The target is a nucleotidyltransferase from Sphingomonas, or possibly one domain of it: MLTSDLRETLVMTVDAMRDAQDPWWVISSAAVALHGVTPIEVGDVDVLMSVVDARRLMDRLGVVPIEDGASPMFRSMLFGRWETPPLVVEIMAGV

Our starting binder is a nanobody: QVQLVESGGGLVQAGGSLRLSCAASGFTDGIKTMRWYRQAPGKEREWVAAIEVPSGTIYYADSVKGRFTISRDNAKNTVYLQMNSLKPEDTAVYYCNVLVALPGRRSENYWGQGTQVTVSA

Structure prediction before any mutation:
Amino acid sequence: MLTSDLRETLVMTVDAMRDAQDPWWVISSAAVALHGVTPIEVGDVDVLMSVVDARRLMDRLGVVPIEDGASPMFRSMLFGRWETPPLVVEIMAGV
Amino acid sequence: QVQLVESGGGLVQAGGSLRLSCAASGFTDGIKTMRWYRQAPGKEREWVAAIEVPSGTIYYADSVKGRFTISRDNAKNTVYLQMNSLKPEDTAVYYCNVLVALPGRRSENYWGQGTQVTVSA
Repeated sequence: MLTSDLRETLVMTVDAMRDAQDPWWVISSAAVALHGVTPIEVGDVDVLMSVVDARRLMDRLGVVPIEDGASPMFRSMLFGRWETPPLVVEIMAGV
Repeated sequence: QVQLVESGGGLVQAGGSLRLSCAASGFTDGIKTMRWYRQAPGKEREWVAAIEVPSGTIYYADSVKGRFTISRDNAKNTVYLQMNSLKPEDTAVYYCNVLVALPGRRSENYWGQGTQVTVSA
């Protein structure tokens, strides 16, 4: 069942992705935790997207990106937190 | 030294209007977002509206869209909530919230003490 905060946050997220050129997904906090960036609060909205789209989005939103080299199979991991919505939107790229 | 002071709450009949103000003092810069929340008795605090300070982008909860208007006076670091067509279910303590960027990619929320809005049938 979607809470009001989750619904409002998802609406804002969809709008924010209007310029995305590549596929993107809302994913669970468990999937994000596999990349070892930070703990994810219950009730966050987690988004996986391309590095190019993520840089453009974070620049537009004023979110400071965090880059992390995760493994030999990934060149870099890009992570950011958009805290304007009722729930935090966590952005991850470079899987 | 840092303070948020809400004002403008009160008792109003259904269909009426109120304008809330939140004066933010002691902030030099780093404000990212100014928001309004509300909490009715026995319920969790819920988000109402937000304005992103650098961009001016505005967001509303569905329950208030079209009835409430958030605005900001940049010169005074004051945010307003114009509440029109008030309903009894809008009865709550309304809180101002400010999100501030801190060094090290951290941020911090600051909250006011709240102002009571009561809408009678």

The site centers on the target's strand residue W82 and the loop after it, E83 through P86. Around them lie E8, M12, R60 and L61 in helices, V64 in a loop and I66 in a strand. Numbering runs sequentially along each chain, with no antibody scheme, and every substitution is in the nanobody. The structures and binding effects we discuss are a model's best guesses, and none has been measured. Each candidate is compared with the best design so far, which we call the parent sequence.

We begin with T33->H + E52->Y. T33 in CDR1 and E52 in CDR2 both lie against the target's T84 and hydrogen bond to it, and E52 also bonds to its W82. The pair is predicted to impair binding severely. No reliable bound arrangement emerges. The rings may crowd a snug polar spot, though we cannot divide the blame.

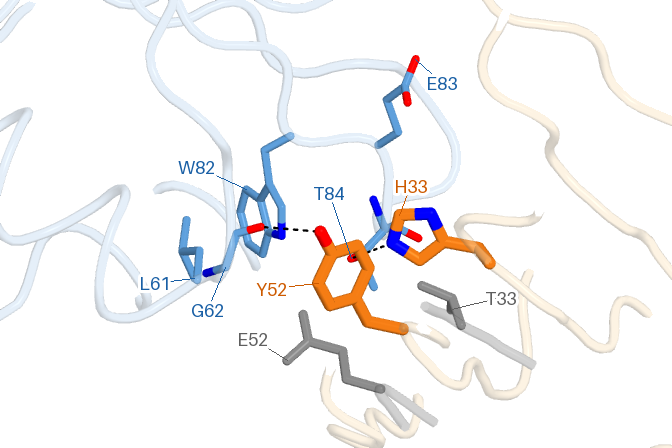
T33->H + E52->Y near the target's W82, E83 and T84, with old side chains in gray, new ones in orange and target residues in blue. Each close-up shows one of several predicted models, with close polar atoms joined by dashes; the discussion ignores those that don't recur across predictions.

Next is Y59->F, in CDR2, where the tyrosine rests against the target's M12, W82 and T84. This is predicted to impair binding, and the nanobody's placement becomes uncertain. Only a hydroxyl is gone, so it presumably matters, although the contacts do not show why.

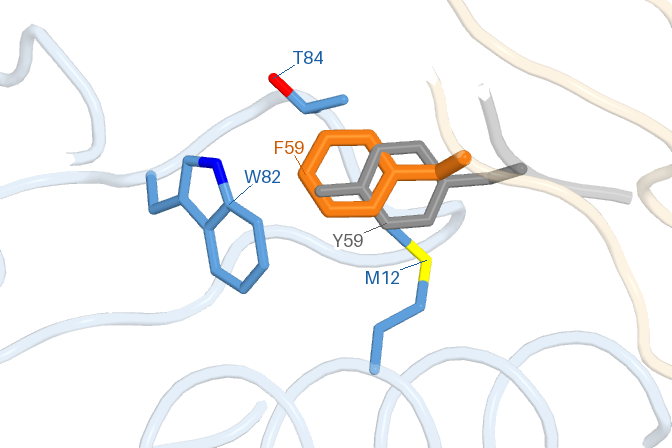
Y59->F beside the target's M12, W82 and T84.

In CDR3, S107->P replaces a serine that hydrogen bonds to the target's E83. Predicted binding is greatly impaired, with no trustworthy complex to inspect. Proline cannot donate a hydrogen bond and it constrains the backbone, either of which could hurt.

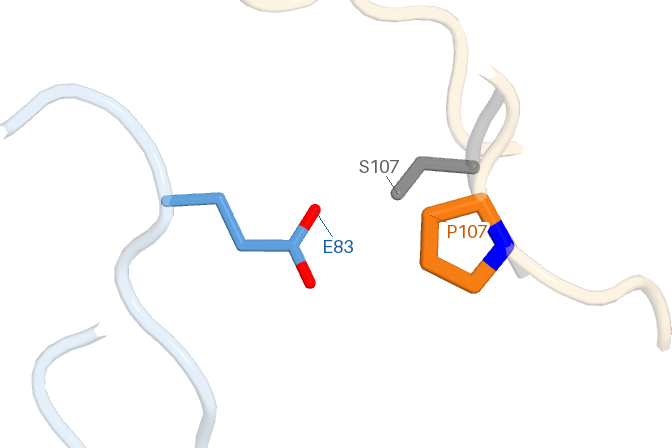
S107->P beside the target's E83.

A50->S + S107->I changes the same serine, along with a CDR2 alanine that grazes the target's T84. The model predicts a large impairment and finds no convincing fit. Isoleucine offers a carboxylate no polar partner, but A50->S may contribute too.

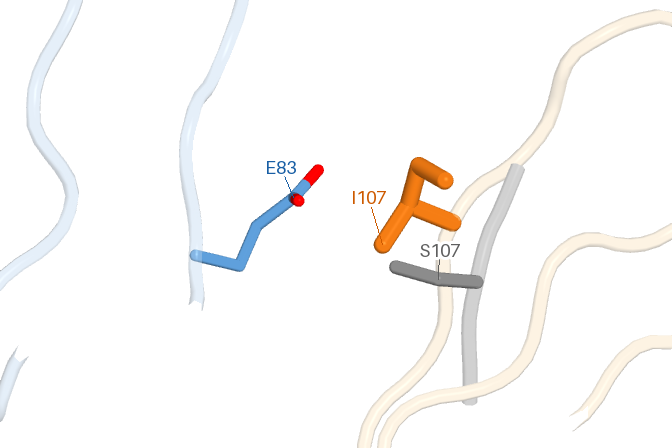
S107->I beside the target's E83.

Now consider R35->L. This CDR1 arginine hydrogen bonds to the backbone of the target's E83. The substitution is predicted to impair binding badly, leaving the docking unresolved. Leucine is shorter and nonpolar, so it probably leaves that backbone without its partner.

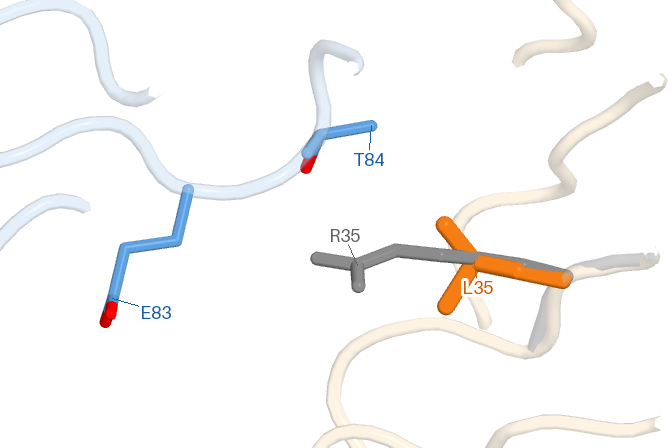
R35->L, laid onto the parent sequence's pose, near the target's E83 and T84.

With R105->Y we turn to a CDR3 arginine lying across the target's V64 and I66. The prediction is improved binding. Tyrosine covers the same residues, and an uncharged ring plausibly suits these hydrophobic side chains better than a flexible, charged one. R105->Y joins the parent sequence.

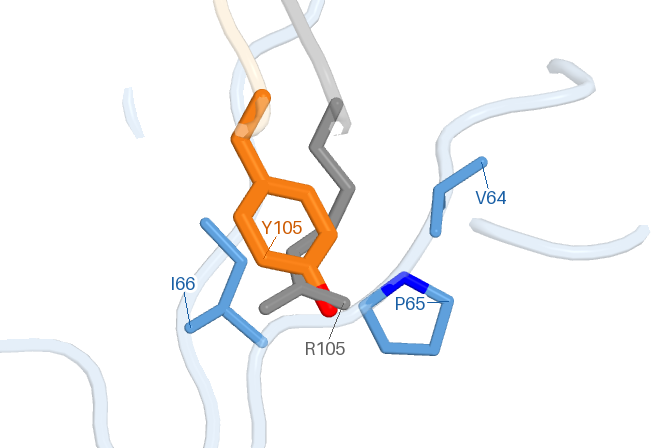
R105->Y beside the target's V64, P65 and I66.

N109->Y alters a CDR3 residue that has no steady contact with the target. It is predicted to impair binding. The tyrosine only brushes the target's E83 and V88, perhaps adding bulk without a useful interaction.

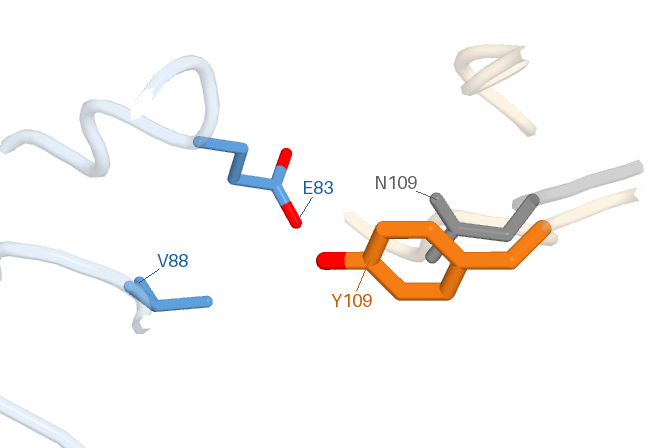
N109->Y near the target's E83 and V88.

The candidate E52->M + Y105->F changes the glutamate bonded to the target's W82 and T84, and the tyrosine on its V64 and I66. Together they are predicted to impair binding heavily, and the model cannot place the nanobody with any assurance. Methionine cannot reproduce the glutamate's hydrogen bonds, but this candidate alone cannot establish that as the cause.

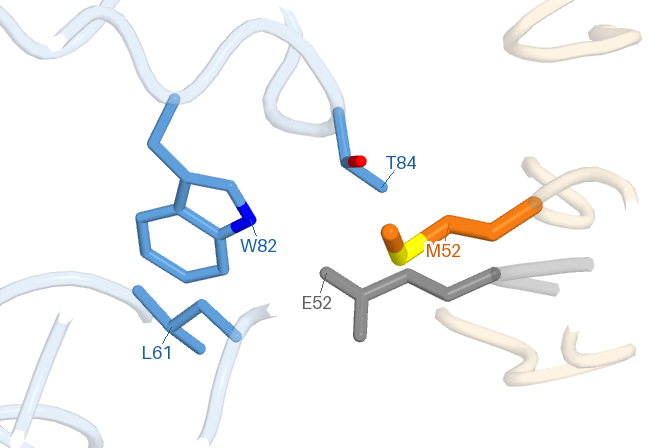
E52->M near the target's L61, W82 and T84.

R35->V + E52->F replaces both the arginine that bonds to the target's E83 backbone and the glutamate that bonds to its W82 and T84. Binding is expected to be drastically impaired. Again no dependable complex forms, probably because nonpolar side chains leave this stretch's polar groups unsatisfied.

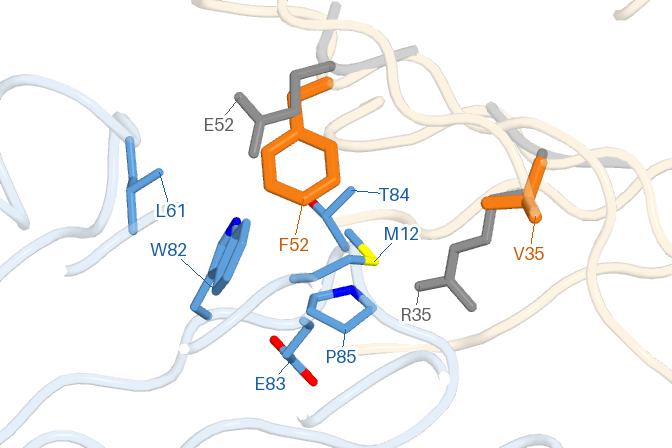
R35->V + E52->F, laid onto the parent sequence's pose, near the target's W82, E83, T84 and P85.

T57->G removes a CDR2 side chain that makes no lasting contact with the target. This one is predicted to improve binding. Glycine makes none either, so the contacts offer no explanation, though its backbone freedom might help the loop settle. We carry T57->G forward.

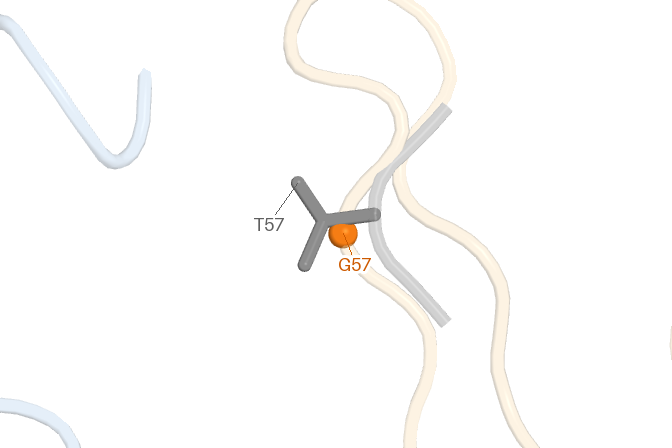
T57->G, with no target residue close enough to be drawn.

Back in CDR3, L99->I exchanges a leucine that sits against the target's E83 for its isomer. The model predicts improved binding. Isoleucine keeps the contact, and the nanobody's R35 gains a hydrogen bond to the backbone of the target's P85. The different branching may let the surfaces seat more closely. L99->I enters the parent sequence.

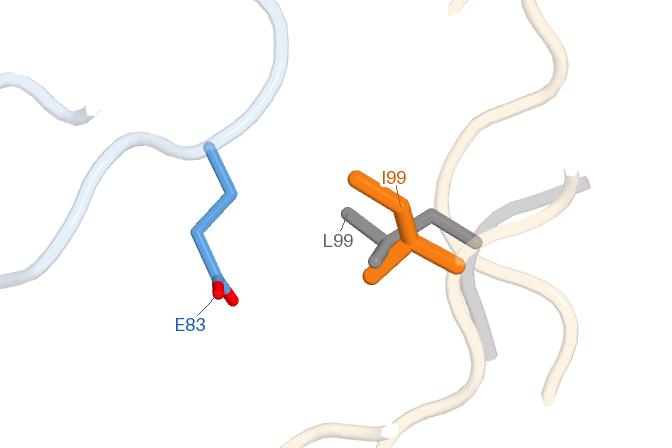
L99->I beside the target's E83.

S107->N puts an amide in place of the hydroxyl bonded to the target's E83. It is predicted to impair binding sharply. Yet asparagine still bonds to E83 and presses against it as well. The bond alone is evidently not enough, and its geometry or the loop's shape may matter.

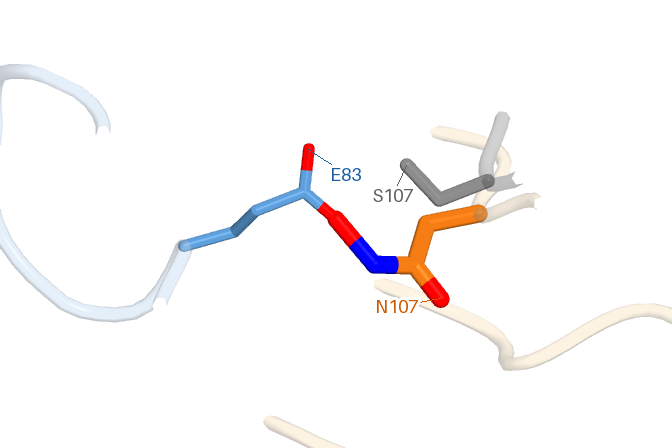
S107->N beside the target's E83.

Now we take Y105->F by itself, at the ring covering the target's V64 and I66. Predicted binding is essentially unchanged. Phenylalanine keeps those contacts, suggesting that the ring matters more than the hydroxyl, and that E52->M was the likelier cause of the earlier pair's loss. The parent sequence retains tyrosine.

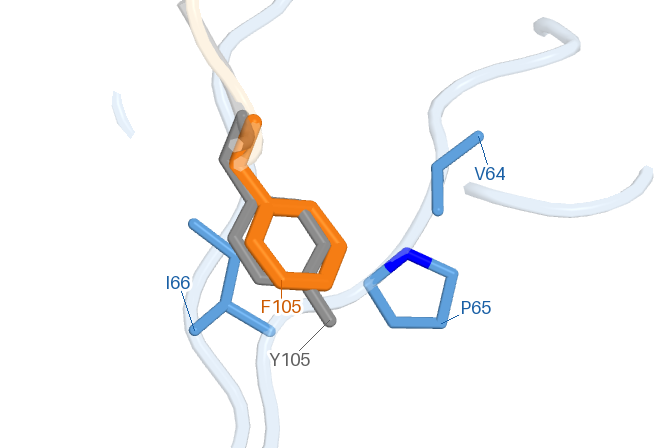
Y105->F beside the target's V64, P65 and I66.

I99->V + S107->T changes the isoleucine resting on the target's E83 and the serine bonded to it. A large impairment of binding is predicted. Valine still touches E83, and threonine both touches it and bonds to it, but the nanobody's Y105 loses contact with the target's V64. One or both substitutions may shift CDR3.

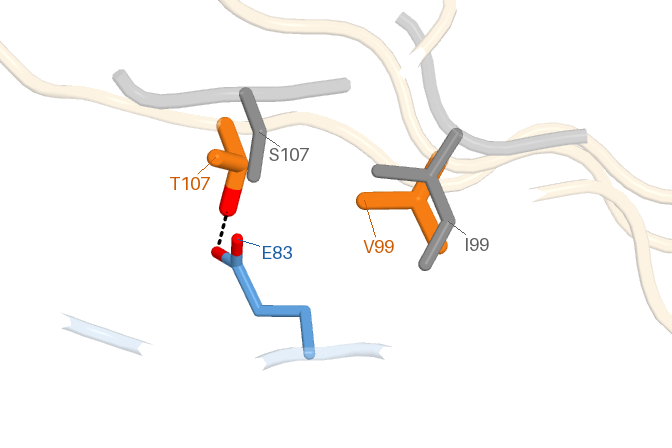
I99->V + S107->T around the target's E83.

In S55->N + N109->Y, the CDR2 serine just skims the target's R60 and L61, while the CDR3 asparagine has no stable partner. The combination is predicted to improve binding. N55 hydrogen bonds to the backbone of the target's R60, and Y109 to its E83. The nanobody's framework W47 gains contact with the target's P85 and a bond to its T84 backbone, while the nanobody's T33 loses its bond to T84.

The interface seems to reseat a little. Since N109->Y alone was predicted to impair binding in an earlier parent sequence, its effect may depend on context, or S55->N may outweigh it. Both substitutions are carried forward.

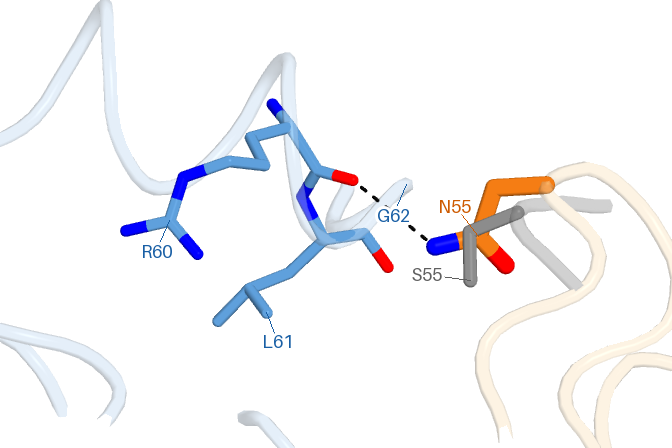
S55->N near the target's R60, L61 and G62.

For T33->S + Y59->W, recall that the threonine touches the target's T84, and the tyrosine its M12, W82 and T84. Here binding is predicted to be impaired. S33 bonds to T84, while W59 keeps M12 and W82 but trades T84 for the target's D15. The nanobody's R35 now leans on T84, its W47 leaves P85, and its D62 comes close to the target's like-charged E8. The larger ring may nudge the interface, although neither substitution is isolated.

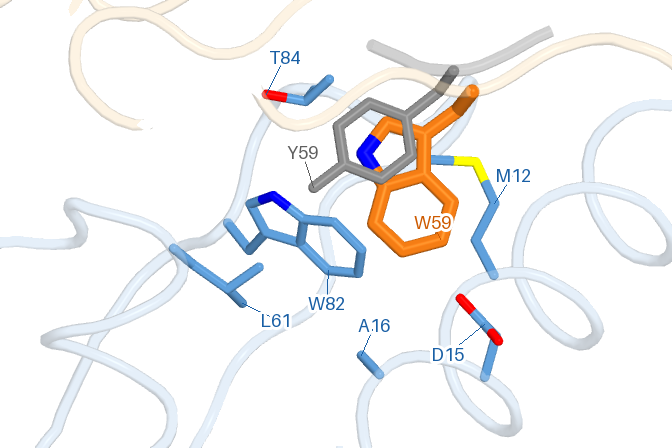
Y59->W near the target's M12, D15, W82 and T84.

Y105->R + Y109->F changes the tyrosine on the target's V64 and I66, and the one bonded to its E83. The result is a predicted impairment of binding. Arginine touches I66 but not V64, and phenylalanine, lacking the hydroxyl, scarcely meets E83. Either loss could be responsible, and the first agrees with the earlier preference for a ring at 105.

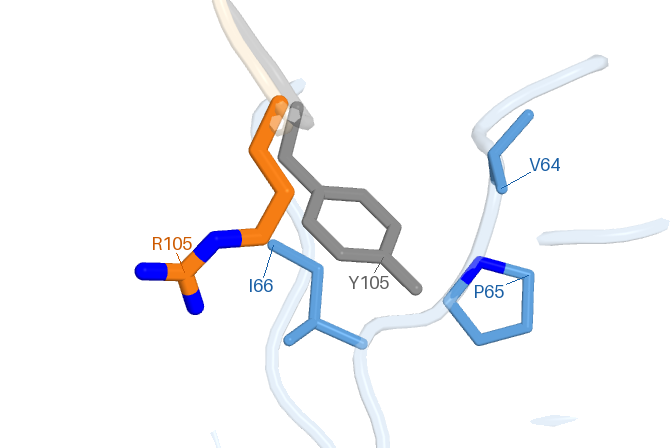
Y105->R beside the target's V64, P65 and I66.

S107->Y brings an aromatic side chain to where serine bonds to the target's E83. This is predicted to impair binding. The ring lies against E83 without a hydrogen bond. Because the loss is milder than with asparagine, neither size nor that bond alone explains the preference for serine.

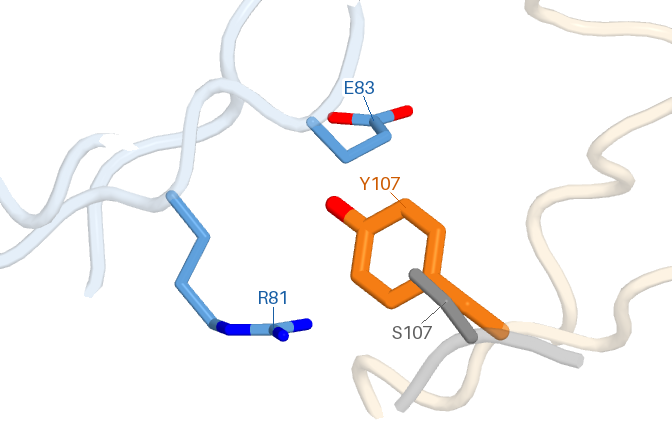
S107->Y near the target's R81 and E83.

R35->N shortens the arginine, which now hydrogen bonds along the target's backbone at E83, T84 and P85. The computed effect is severely impaired binding. Asparagine makes only glancing contact with T84, and the nanobody's W47 loses both its bond to the T84 backbone and its contact with P85. As with leucine and valine, the replacement probably lacks the reach and the charged donor group that this backbone suits.

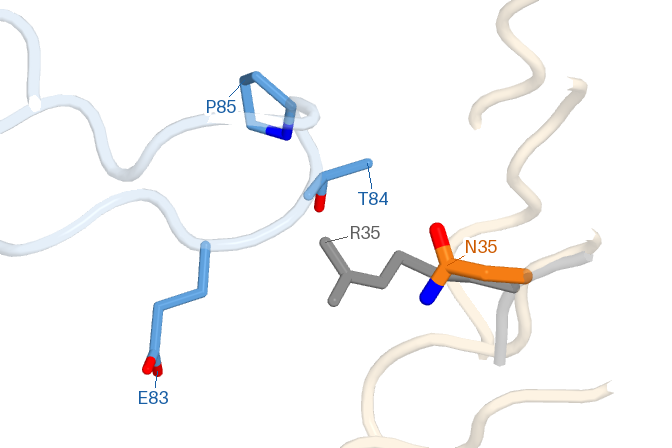
R35->N near the target's E83, T84 and P85.

The best design overall carries S55->N + T57->G + L99->I + R105->Y + N109->Y. It is predicted to bind far better than the starting nanobody, with a confidently modelled interface: QVQLVESGGGLVQAGGSLRLSCAASGFTDGIKTMRWYRQAPGKEREWVAAIEVPNGGIYYADSVKGRFTISRDNAKNTVYLQMNSLKPEDTAVYYCNVIVALPGYRSEYYWGQGTQVTVSA

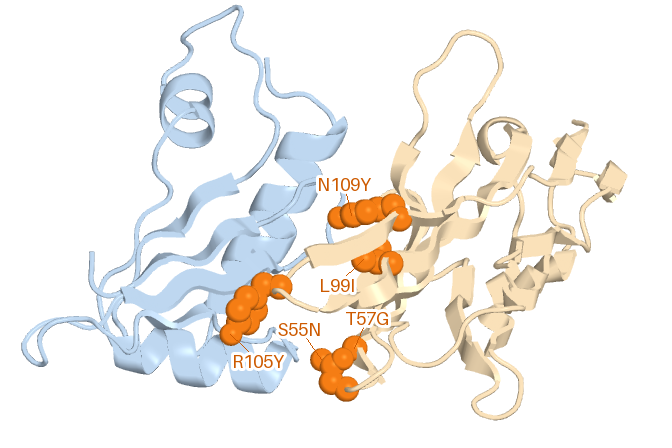
The whole final complex, with the target in pale blue, the nanobody in pale orange and the side chains that differ from the start as orange spheres.

So what does this target want? The predictions favor precise polar partners for its stretch from W82 to P85. On the nanobody, that means a long arginine at 35 for the backbone and, judging from paired substitutions, glutamate at 52 for W82 and T84. The target's E83 is met by serine at 107, isoleucine at 99, the tyrosine hydroxyl at 109 and a salt bridge from the nanobody's K32, which was never varied.

Around this center, the predictions favor aromatic cover: tyrosine or phenylalanine at 105 for the target's V64 and I66, and tyrosine at 59 for its M12, W82 and T84. The nanobody's W47, also unvaried, lies on the target's M12, P85 and P86. In CDR2, glycine is favored at 57, and asparagine at 55 reaches the target's R60 backbone, though its predicted benefit is seen only together with Y109.

The predictions argue against shorter side chains at 35, hydrophobic or aromatic ones at 52, losing the hydroxyl at 59, and every replacement tried at 107, even those that keep the hydrogen bond.